Antibody variants against an HTH cro/C1-type domain-containing protein

The target was an HTH cro/C1-type domain-containing protein: MENDRWGRRIRAFRKLKRIQQVEFAKKVGMSTSILGKIERGDRLPTEEQLQIIATALDINMDELKGGEKPSTIQGGNKV

The starting antibody Fv, numbered sequentially along each chain, was: VH: EVQLVQSGAEVKKPGESLKISCKGSGYDFTLGIYGWVRQMPGKGLEWMGYILPYSSKTRYSEKFKVQVTISADKSISTAYLQWSSLKASDTAMYYCARISLLGFSPGALDVWGQGTLVTVSS VL: DIVMTQTPLSLSVTPGQPASISCRSSQSVVDSDGDTFLHWYLQKPGQSPQLLIYEASNRFSGVPDRFSGSGSGTDFTLKISRVEAEDVGVYYCMQSNQEPPTFGQGTKVEIK

The predicted pose of the binder on its target:
């Protein structure tokens, strides 16, 4: 399911960049509740939200979208 | 099957330049995140920095920020570590490694290259 | 920088006996979400390091269940329930909670 891919990668990049969830929610114009749901995979982000998130993380949209199936399947299936 | 293969050992003199490589295979290289780790002779491991090959964005530890350049060529699935002017103190083993996005706490290094020994002496 | 201190620095173990390695950080390696940024590696003689444990307690794929990790905050432990000949090498803890990521000084495990 695409929800799990987006949420997990968003959280991973946010933490790689050392940004707290509350702080990131403000930066991307979301409530902490909505961002939390997106990160856990309980809510699918819109294309507009994804672009805002990628910009706030200072990464390319393709970097945010990529690596899901091969990385998740090969040695990355534990969460 | 997921592998990082590094270029061979180097013997250099102080002041010379050097570029060592790390080639990925077994997955889409451009979607990974690659770091470099130094191990001085008989010493432990030191983080140097990383690159996102798709965008060529890098992040360096402060210790190495002006010492080395990290780059990548995504068309050949290769990351690079480069010195413009080597010092004897650069003698070390250099590893490339993939930064894992496993779990909730990214930064574990889940795939390692075999290492490149760099020896800098007169 | 967060200093990672391992004890002991060297350990000789009779085959089949347990081993325990401690890692202490100078600051918490747990973030504000409660997630732990503590990882363990083994560097066997003549080889590159390999990931054993991520997030303090999760075994990486293919790692035998005789390896376990525990701890929280600033104090972490790697245990090997029954040491085998293939387990010899240098064990490193690593934090990735703050820049720069830092490693412990290593614990050499030998068979006696």
């Amino acid at each position: 399911m695409e929800n799990d891919r987006w949420g997990r990668r968003i959280r991973a990049f946010r933490k790689l960049k050392r940004i707290q969830q509350v702080e990131f929610a403000k930066k991307v114009g979301m409530s902490t509740s909505i961002l939390g749901k997106i990160e856990r995979g309980d809510r699918l982000p819109t294309e507009e939200q994804l672009q805002i998130i990628a910009t706030a993380l200072d990464i390319n949209m393709d970097e945010l979208k990529g690596g899901e199936k091969p990385s998740t399947i090969q040695g990355g299936n534990k969460v | 099957e997921v592998q990082l293969v590094q270029s061979g050992a180097e013997v250099k003199k102080p002041g010379e330049s050097l570029k060592i490589s790390c080639k990925g295979s077994g997955y889409d290289f451009t979607l990974g995140i690659y770091g470099w780790v130094r191990q001085m002779p008989g010493k432990g491991l030191e983080w140097m920095g990383y690159i996102l090959p798709y965008s060529s964005k890098t992040r360096y530890s402060e210790k190495f920020k002006v010492q080395v350049t990290i780059s990548a060529d995504k068309s050949i699935s290769t990351a690079y570590l480069q010195w413009s002017s080597l010092k004897a103190s650069d003698t070390a083993m250099y590893y490339c490694a993939r930064i894992s996005l496993l779990g909730f706490s990214p930064g574990a290094l889940d795939v390692w290259g075999q290492g490149t020994l760099v020896t800098v002496s007169s | 920088d967060i200093v990672m201190t391992q004890t002991p620095l060297s350990l000789s173990v009779t085959p089949g006996q347990p081993a325990s390695i401690s890692c202490r950080s100078s600051q918490s390696v747990v973030d504000s979400d409660g997630d732990t940024f503590l990882h363990w590696y083994l560097q066997k003689p003549g080889q590159s390091p390999q990931l054993l444990i991520y997030e303090a307690s999760n075994r990486f794929s293919g790692v035998p269940d005789r390896f376990s990790g525990s701890g929280s905050g600033t104090d972490f432990t790697l245990k090997i329930s029954r040491v085998e000949a293939e387990d010899v090498g240098v064990y490193y803890c690593m934090q990735s909670n703050q820049e720069p990521p830092t490693f412990g000084q290593g614990t050499k495990v030998e068979i006696k």

All structures and binding effects described here were predicted by computation, not measured in a laboratory.

In step 1, light Glu99Gln in CDR-L3 ranked worse than the starting design. The glutamate had formed a salt bridge with target Arg18, and with glutamine the antibody could not be placed reliably on the target. Glutamine has nearly the same shape but no charge, so the charge was probably what mattered. The start remained the working design.

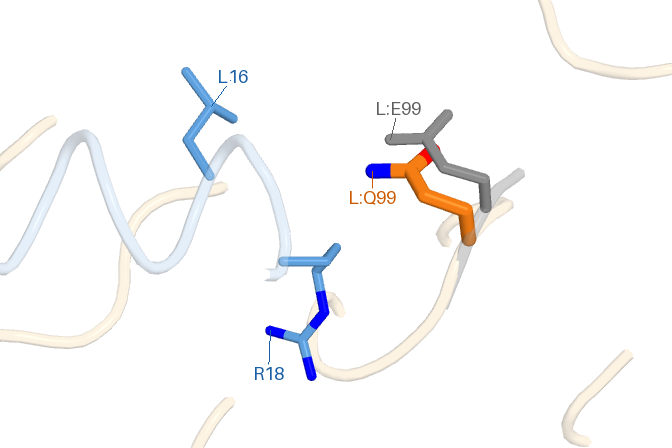
Light Glu99Gln beside target Leu16 and Arg18, with the old side chain gray, the new one orange and target residues blue. Only one of the repeated predictions is pictured each time, with dashes for its possible hydrogen bonds; a bond that most other predictions lack is treated as absent in the text.

Step 2 paired heavy Tyr27His with light Asn97Val and came out ahead in the prediction. Heavy position 27, in CDR-H1, had no lasting target contact with either residue. In CDR-L3, light Asn97 had only grazed target Arg18, whereas the valine made a backbone hydrogen bond to it. Light Ser32 gained a hydrogen bond to target Gln20, and light Asp33 settled against target Arg11, though also near the like charge of target Glu39. The light loops may have seated better, but neither mutation could be credited alone. Both entered the working design.

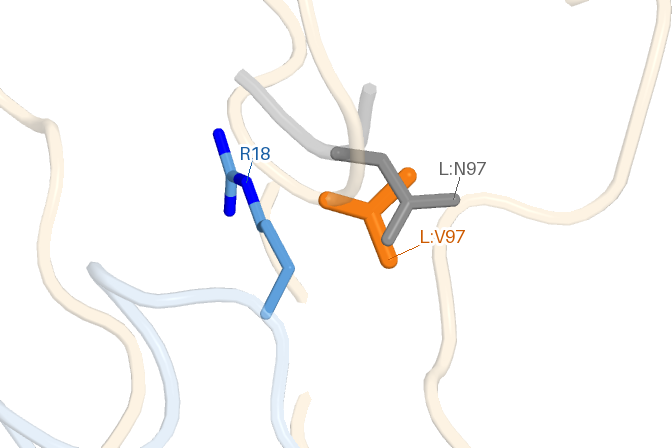
Light Asn97Val beside target Arg18.

Step 3, heavy Thr30Ile, Pro53Gly and Phe104Asn, ranked about level with the working design and was not kept. Heavy positions 30 and 53 stayed out of steady contact. In CDR-H3, heavy Phe104 had rested against target Arg11; the asparagine hydrogen-bonded to it and added a backbone hydrogen bond with target Lys15. The antibody shifted, however, and light Asp33 lost its salt bridge to target Arg11, so gains and losses may have cancelled.

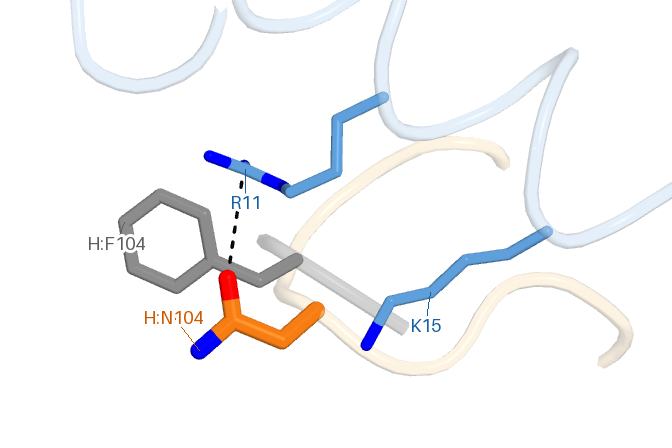
Heavy Phe104Asn with target Arg11 and Lys15.

In step 4, heavy Tyr54Lys left the ranking essentially unchanged. This CDR-H2 tyrosine had lain against target Asn60, Asp62 and Glu63, hydrogen-bonding to the aspartate. Lysine still packed against both acids and formed a salt bridge with target Asp62. A positive charge suited this acidic patch, but apparently no better than the ring and its hydroxyl. Tyrosine stayed.

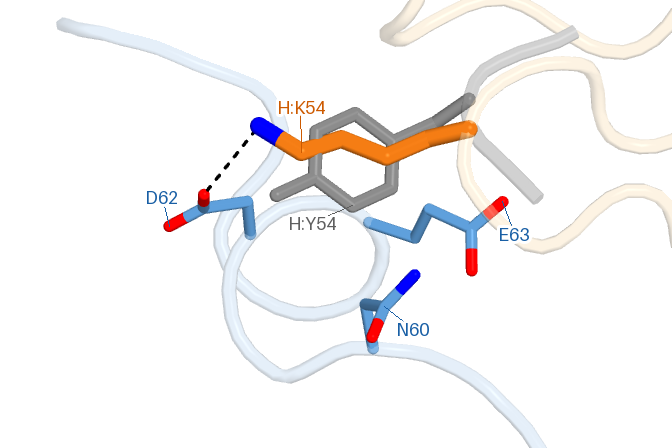
Heavy Tyr54Lys with target Asn60, Asp62 and Glu63.

Step 5 combined heavy Leu102Thr with light Asp31Glu, was computed to be unfavorable, and was dropped. Heavy position 102 only skimmed the target before and after, and light Glu31 in CDR-L1 kept the salt bridge to target Lys15. Yet the antibody moved, and heavy Phe104 and Pro106 lost their packing against target Arg11 and Lys15, respectively. The longer acid may have altered the fit, although the threonine could also have contributed.

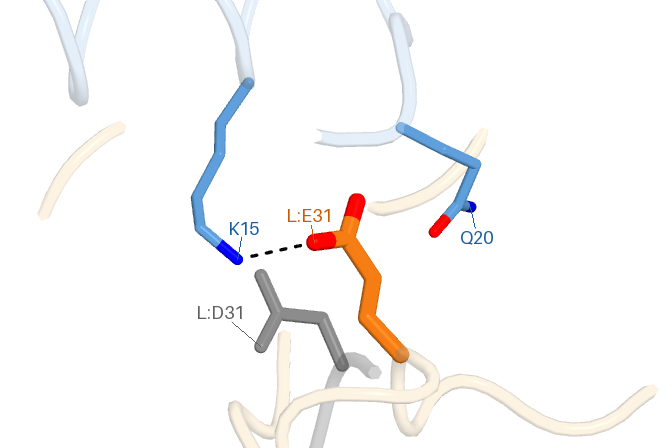
Light Asp31Glu near target Lys15 and Gln20.

Step 6, heavy Tyr54Lys with light Glu99Gln and Pro101Glu, came out behind in the prediction. The lysine again paired with target Asp62. Light Gln99 kept only faint contact with target Arg18, while light Glu101 took over the salt bridge and the antibody shifted. Since the lysine alone had been neutral, the likely lesson was that moving the acid along CDR-L3 did not replace it at its original position. None was kept.

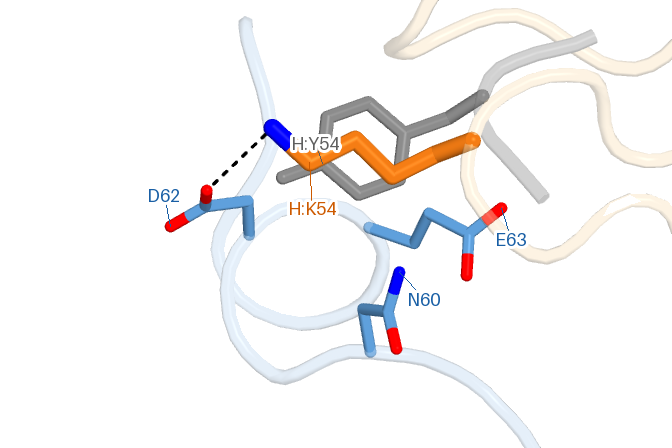
Heavy Tyr54Lys beside target Asn60, Asp62 and Glu63.

In step 7, heavy Leu52Phe and Tyr54Gly with light Phe37Leu ranked far worse and were discarded. Heavy Leu52 had loosely bordered target Phe13, Lys17, Ile59 and Glu63, heavy Tyr54 had covered the acidic patch, and light Phe37 had lain against target Lys15. No dependable complex emerged, so new contacts could not explain the result. Crowding at heavy position 52 and loss of the ring beside the target lysine were both possible causes.

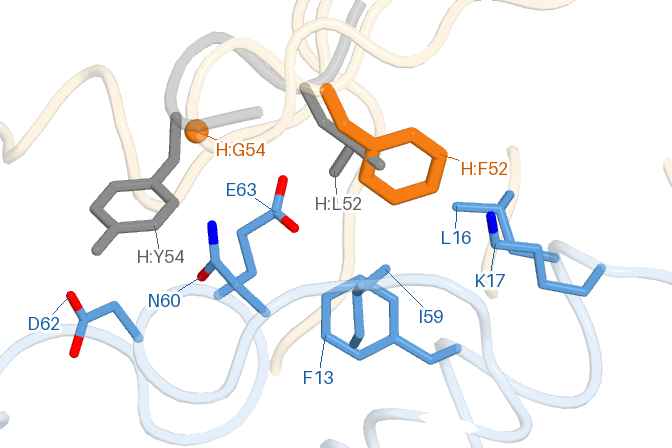
Heavy Leu52Phe and Tyr54Gly near target Phe13, Lys17, Ile59, Asn60, Asp62 and Glu63.

Step 8, heavy Leu52Met and Pro106Gly, was about as likely to bind as the working design, by the model. The flexible methionine packed more fully against target Phe13, Ile59 and Glu63. Glycine, however, gave up most of the proline's contact with target Ala12 and Lys15, and the antibody shifted. Closer packing in CDR-H2 may have offset looser packing in CDR-H3. The working design stayed as it was.

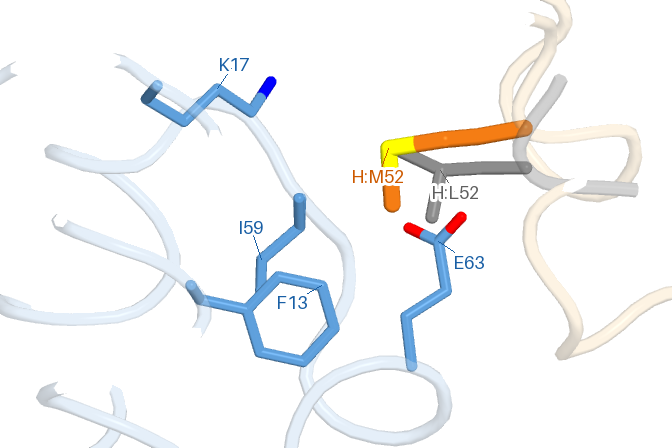
Heavy Leu52Met among target Phe13, Lys17, Ile59 and Glu63.

Step 9 brought together heavy Tyr54Gly, Leu102Asn and Phe104Asn, and was computed to be favorable. The antibody shifted, and the tyrosine's contacts gave way to backbone hydrogen bonds from heavy Gly54 to target Asn60 and Glu63. Removing the side chain plausibly let the loop approach more closely. Heavy Asn104 bonded to target Arg11 and Lys15 as in step 3, while heavy Asn102 had no stable contact. The mutations at heavy positions 54 and 104 had each appeared in a set that brought no gain, so the credit belonged to this combination. All three joined the working design.

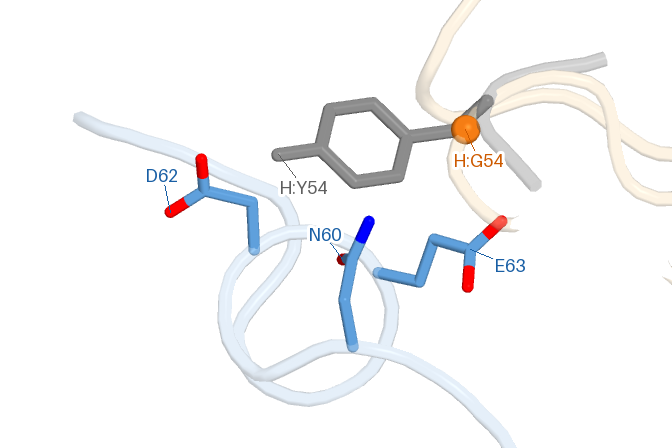
Heavy Tyr54Gly with target Asn60, Asp62 and Glu63.

In step 10, heavy Ile33Val ranked better and was carried forward. The CDR-H1 isoleucine had packed against target Phe13; valine, one carbon smaller, met target Leu16 instead. Nearby, heavy Leu31 gained a backbone hydrogen bond to target Arg9. This lone mutation accounted for the improvement, perhaps because a smaller hydrophobic side chain let the loop settle against the target helix.

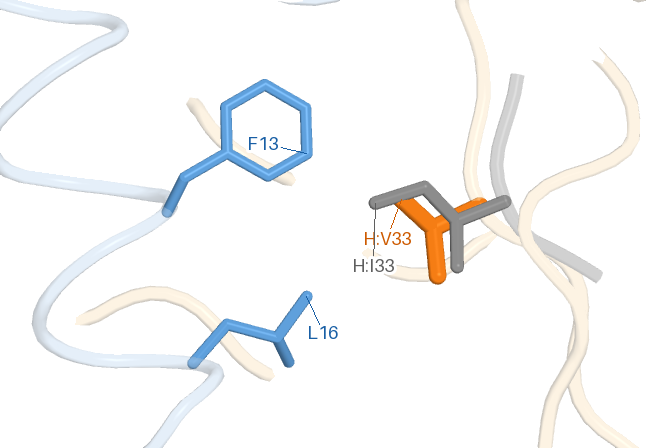
Heavy Ile33Val beside target Phe13 and Leu16.

Step 11, heavy Leu101Met and Pro106Ser with light Asp35Pro, came out far behind in the prediction. Methionine kept the leucine's contacts with target Ala12 and Phe13 and added Leu16, but serine lost most of the proline's packing against target Ala12 and Lys15. Light Pro35 could not replace the aspartate's salt bridges to target Arg11 and Lys15, and heavy Asn104 lost its hydrogen bonds to the same residues. These losses probably outweighed the added packing, and the set was rejected.

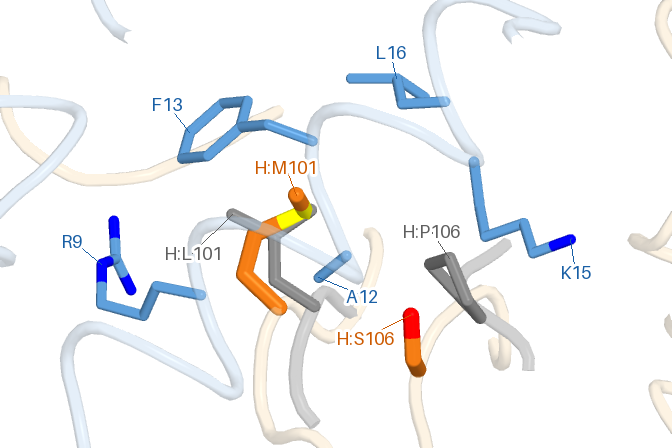
Heavy Leu101Met and Pro106Ser near target Arg9, Ala12, Phe13, Lys15 and Leu16.

In step 12, heavy Asn102Ala was computed to be neutral. Neither side chain held a steady contact with the target, which suggested that the amide at this CDR-H3 position contributed little. Asparagine was retained.

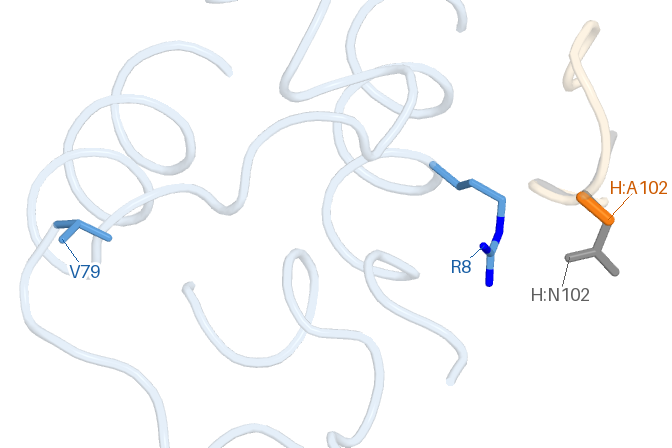
Heavy Asn102Ala with target Arg8 and Val79.

With heavy Ser55Ile, heavy Leu101Val and light Asp31Gln, the step 13 variant was much less likely to bind, by the model, and was set aside. It gave no trustworthy complex, leaving only the old contacts to interpret. The mutations removed a hydroxyl that bonded to target Glu63, shortened a side chain resting on target Ala12 and Phe13, and neutralized a partner of target Lys15. Any of these could have been costly.

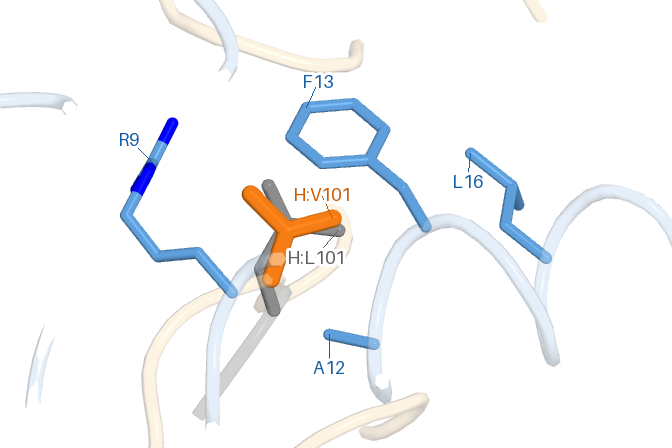
Heavy Leu101Val near target Arg9, Ala12, Phe13 and Leu16.

Step 14 joined heavy Asn102Leu to light Asp31Tyr and Val97Asp, and ranked far below the working design, which was retained. The variant's placement on the target was uncertain. Leucine had been tolerated at heavy position 102 earlier, so suspicion fell on the light chain. There, a bulky neutral ring replaced the acid paired with target Lys15, and a charge replaced a valine that by then only brushed target Arg18.

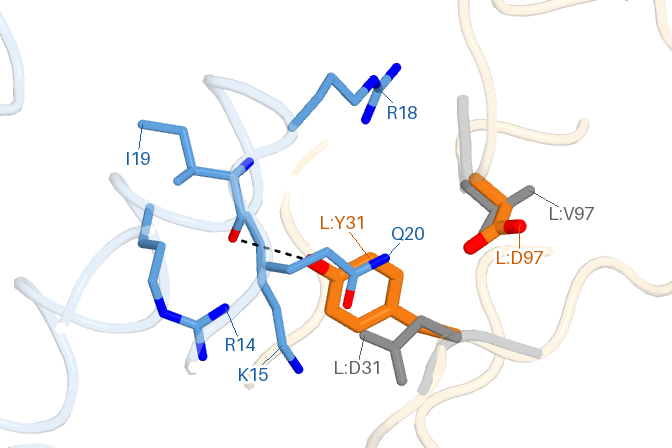
Light Asp31Tyr and Val97Asp near target Arg14, Lys15, Arg18, Ile19 and Gln20.

In step 15, heavy Arg59Glu and Asn102Phe with light Asp31His were computed to be strongly unfavorable. Heavy Glu59 removed a positive charge near target Lys17 but found no partner, and heavy Phe102 gained packing against target Ile73 and Val79. Light His31 still touched target Lys15 but without a salt bridge, and light Asp33 lost its own to target Arg14. The lost charge pairs in CDR-L1 seemed to count for more than the heavy-chain changes. Nothing was carried forward.

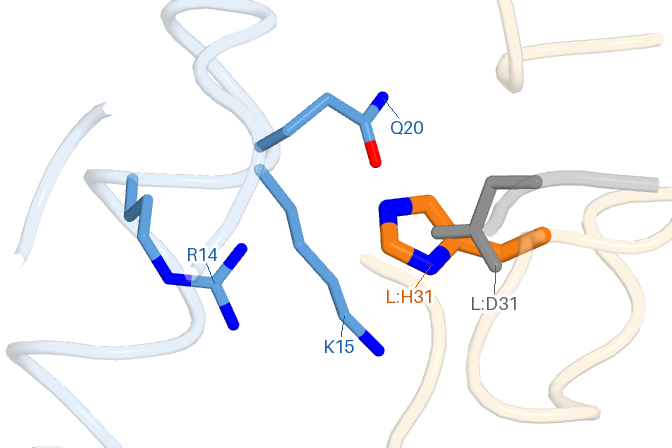
Light Asp31His beside target Arg14, Lys15 and Gln20.

Step 16, heavy Leu52Tyr, Asn102Asp and Asn104Gly, fell far behind in the prediction and was not adopted. Where leucine had met target Phe13 and Glu63, tyrosine met Phe13, Lys17 and Ile59. Heavy Gly54 and Ser55 lost their backbone hydrogen bonds to target Glu63, as though the larger ring had displaced the loop. Heavy Asp102 scarcely reached target Arg8, and heavy Gly104 gave up the bonds to target Arg11 and Lys15, so either loop could have been responsible.

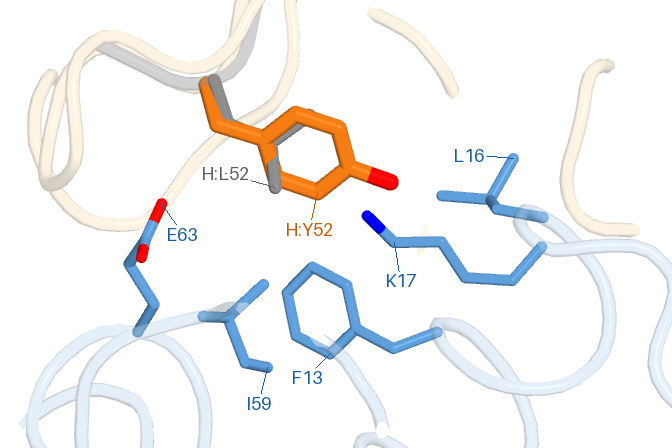
Heavy Leu52Tyr among target Phe13, Leu16, Lys17, Ile59 and Glu63.

In step 17, heavy Leu52Met and Ser55Asn with light Pro101Ala ranked much worse and were not kept. Methionine still packed against target Phe13 but not Glu63. Heavy Asn55 exchanged the serine's hydrogen bonding with target Glu63 for a bond to the backbone of target Asp58, and heavy Gly54 also lost its bond to that glutamate. Light Ala101 lost the proline's slight contact with target Arg18, and light Glu99 no longer packed there. Disturbed CDR-H2 bonding was a plausible cause, though not an isolated one.

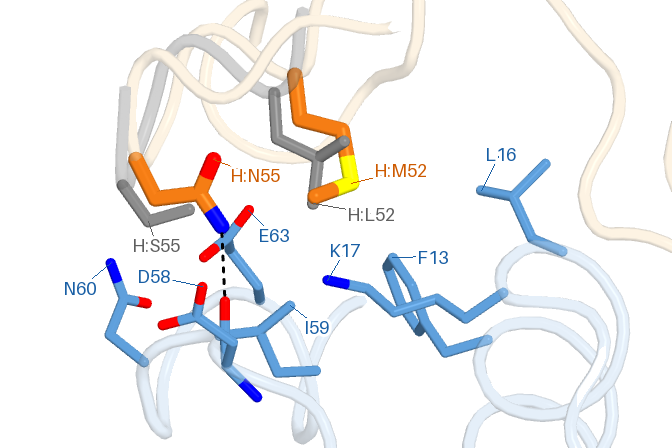
Heavy Ser55Asn and Leu52Met near target Phe13, Asp58, Ile59 and Glu63.

The best design overall was the working design from step 10, carrying heavy Tyr27His, Ile33Val, Tyr54Gly, Leu102Asn and Phe104Asn with light Asn97Val. It ranked far better than the start, and its interface was predicted with moderate confidence.

Its sequence was: VH: EVQLVQSGAEVKKPGESLKISCKGSGHDFTLGVYGWVRQMPGKGLEWMGYILPGSSKTRYSEKFKVQVTISADKSISTAYLQWSSLKASDTAMYYCARISLNGNSPGALDVWGQGTLVTVSS VL: DIVMTQTPLSLSVTPGQPASISCRSSQSVVDSDGDTFLHWYLQKPGQSPQLLIYEASNRFSGVPDRFSGSGSGTDFTLKISRVEAEDVGVYYCMQSVQEPPTFGQGTKVEIK

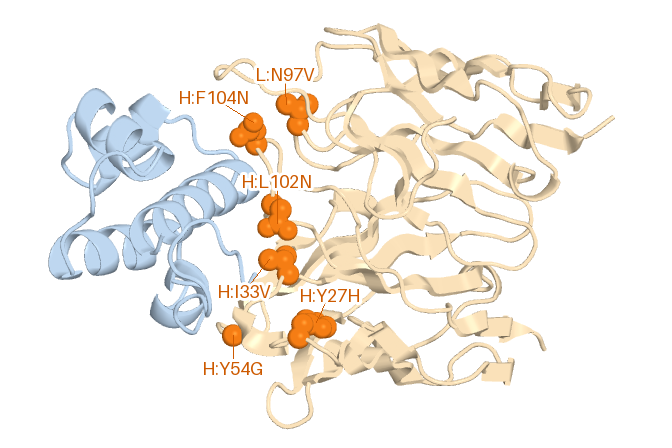
The whole final complex, with the target pale blue, the antibody pale orange and side chains that differ from the start as orange spheres.

Against this target, the predictions favored light-chain acids facing the basic residues: light Asp31, Asp33 and Asp35 around target Arg11, Arg14 and Lys15, with light Phe37 against the lysine, and light Glu99 at target Arg18. Every variant that replaced light Asp31, Asp35 or Glu99 ranked lower, although only Glu99 was tested alone.

On the heavy chain, they favored hydrophobic packing over target Ala12, Phe13 and Leu16, supplied by heavy Val33, Tyr50, Leu52, Leu101 and Pro106, with valine preferred to isoleucine at position 33. Small residues, heavy Gly54 and Ser55, provided hydrogen bonds around target Asn60 and Glu63. Heavy Lys57 paired with target Asp58, and the polar heavy Asn104 bonded to target Arg11 and Lys15. Heavy position 102 accepted asparagine or alanine about equally.

The predictions argued against neutralizing, lengthening or relocating the light-chain acids, placing aromatic rings at heavy position 52, and enlarging heavy Ser55, though most of that evidence came from combined mutations. Extra packing elsewhere did not rescue variants that had lost salt bridges to target Lys15.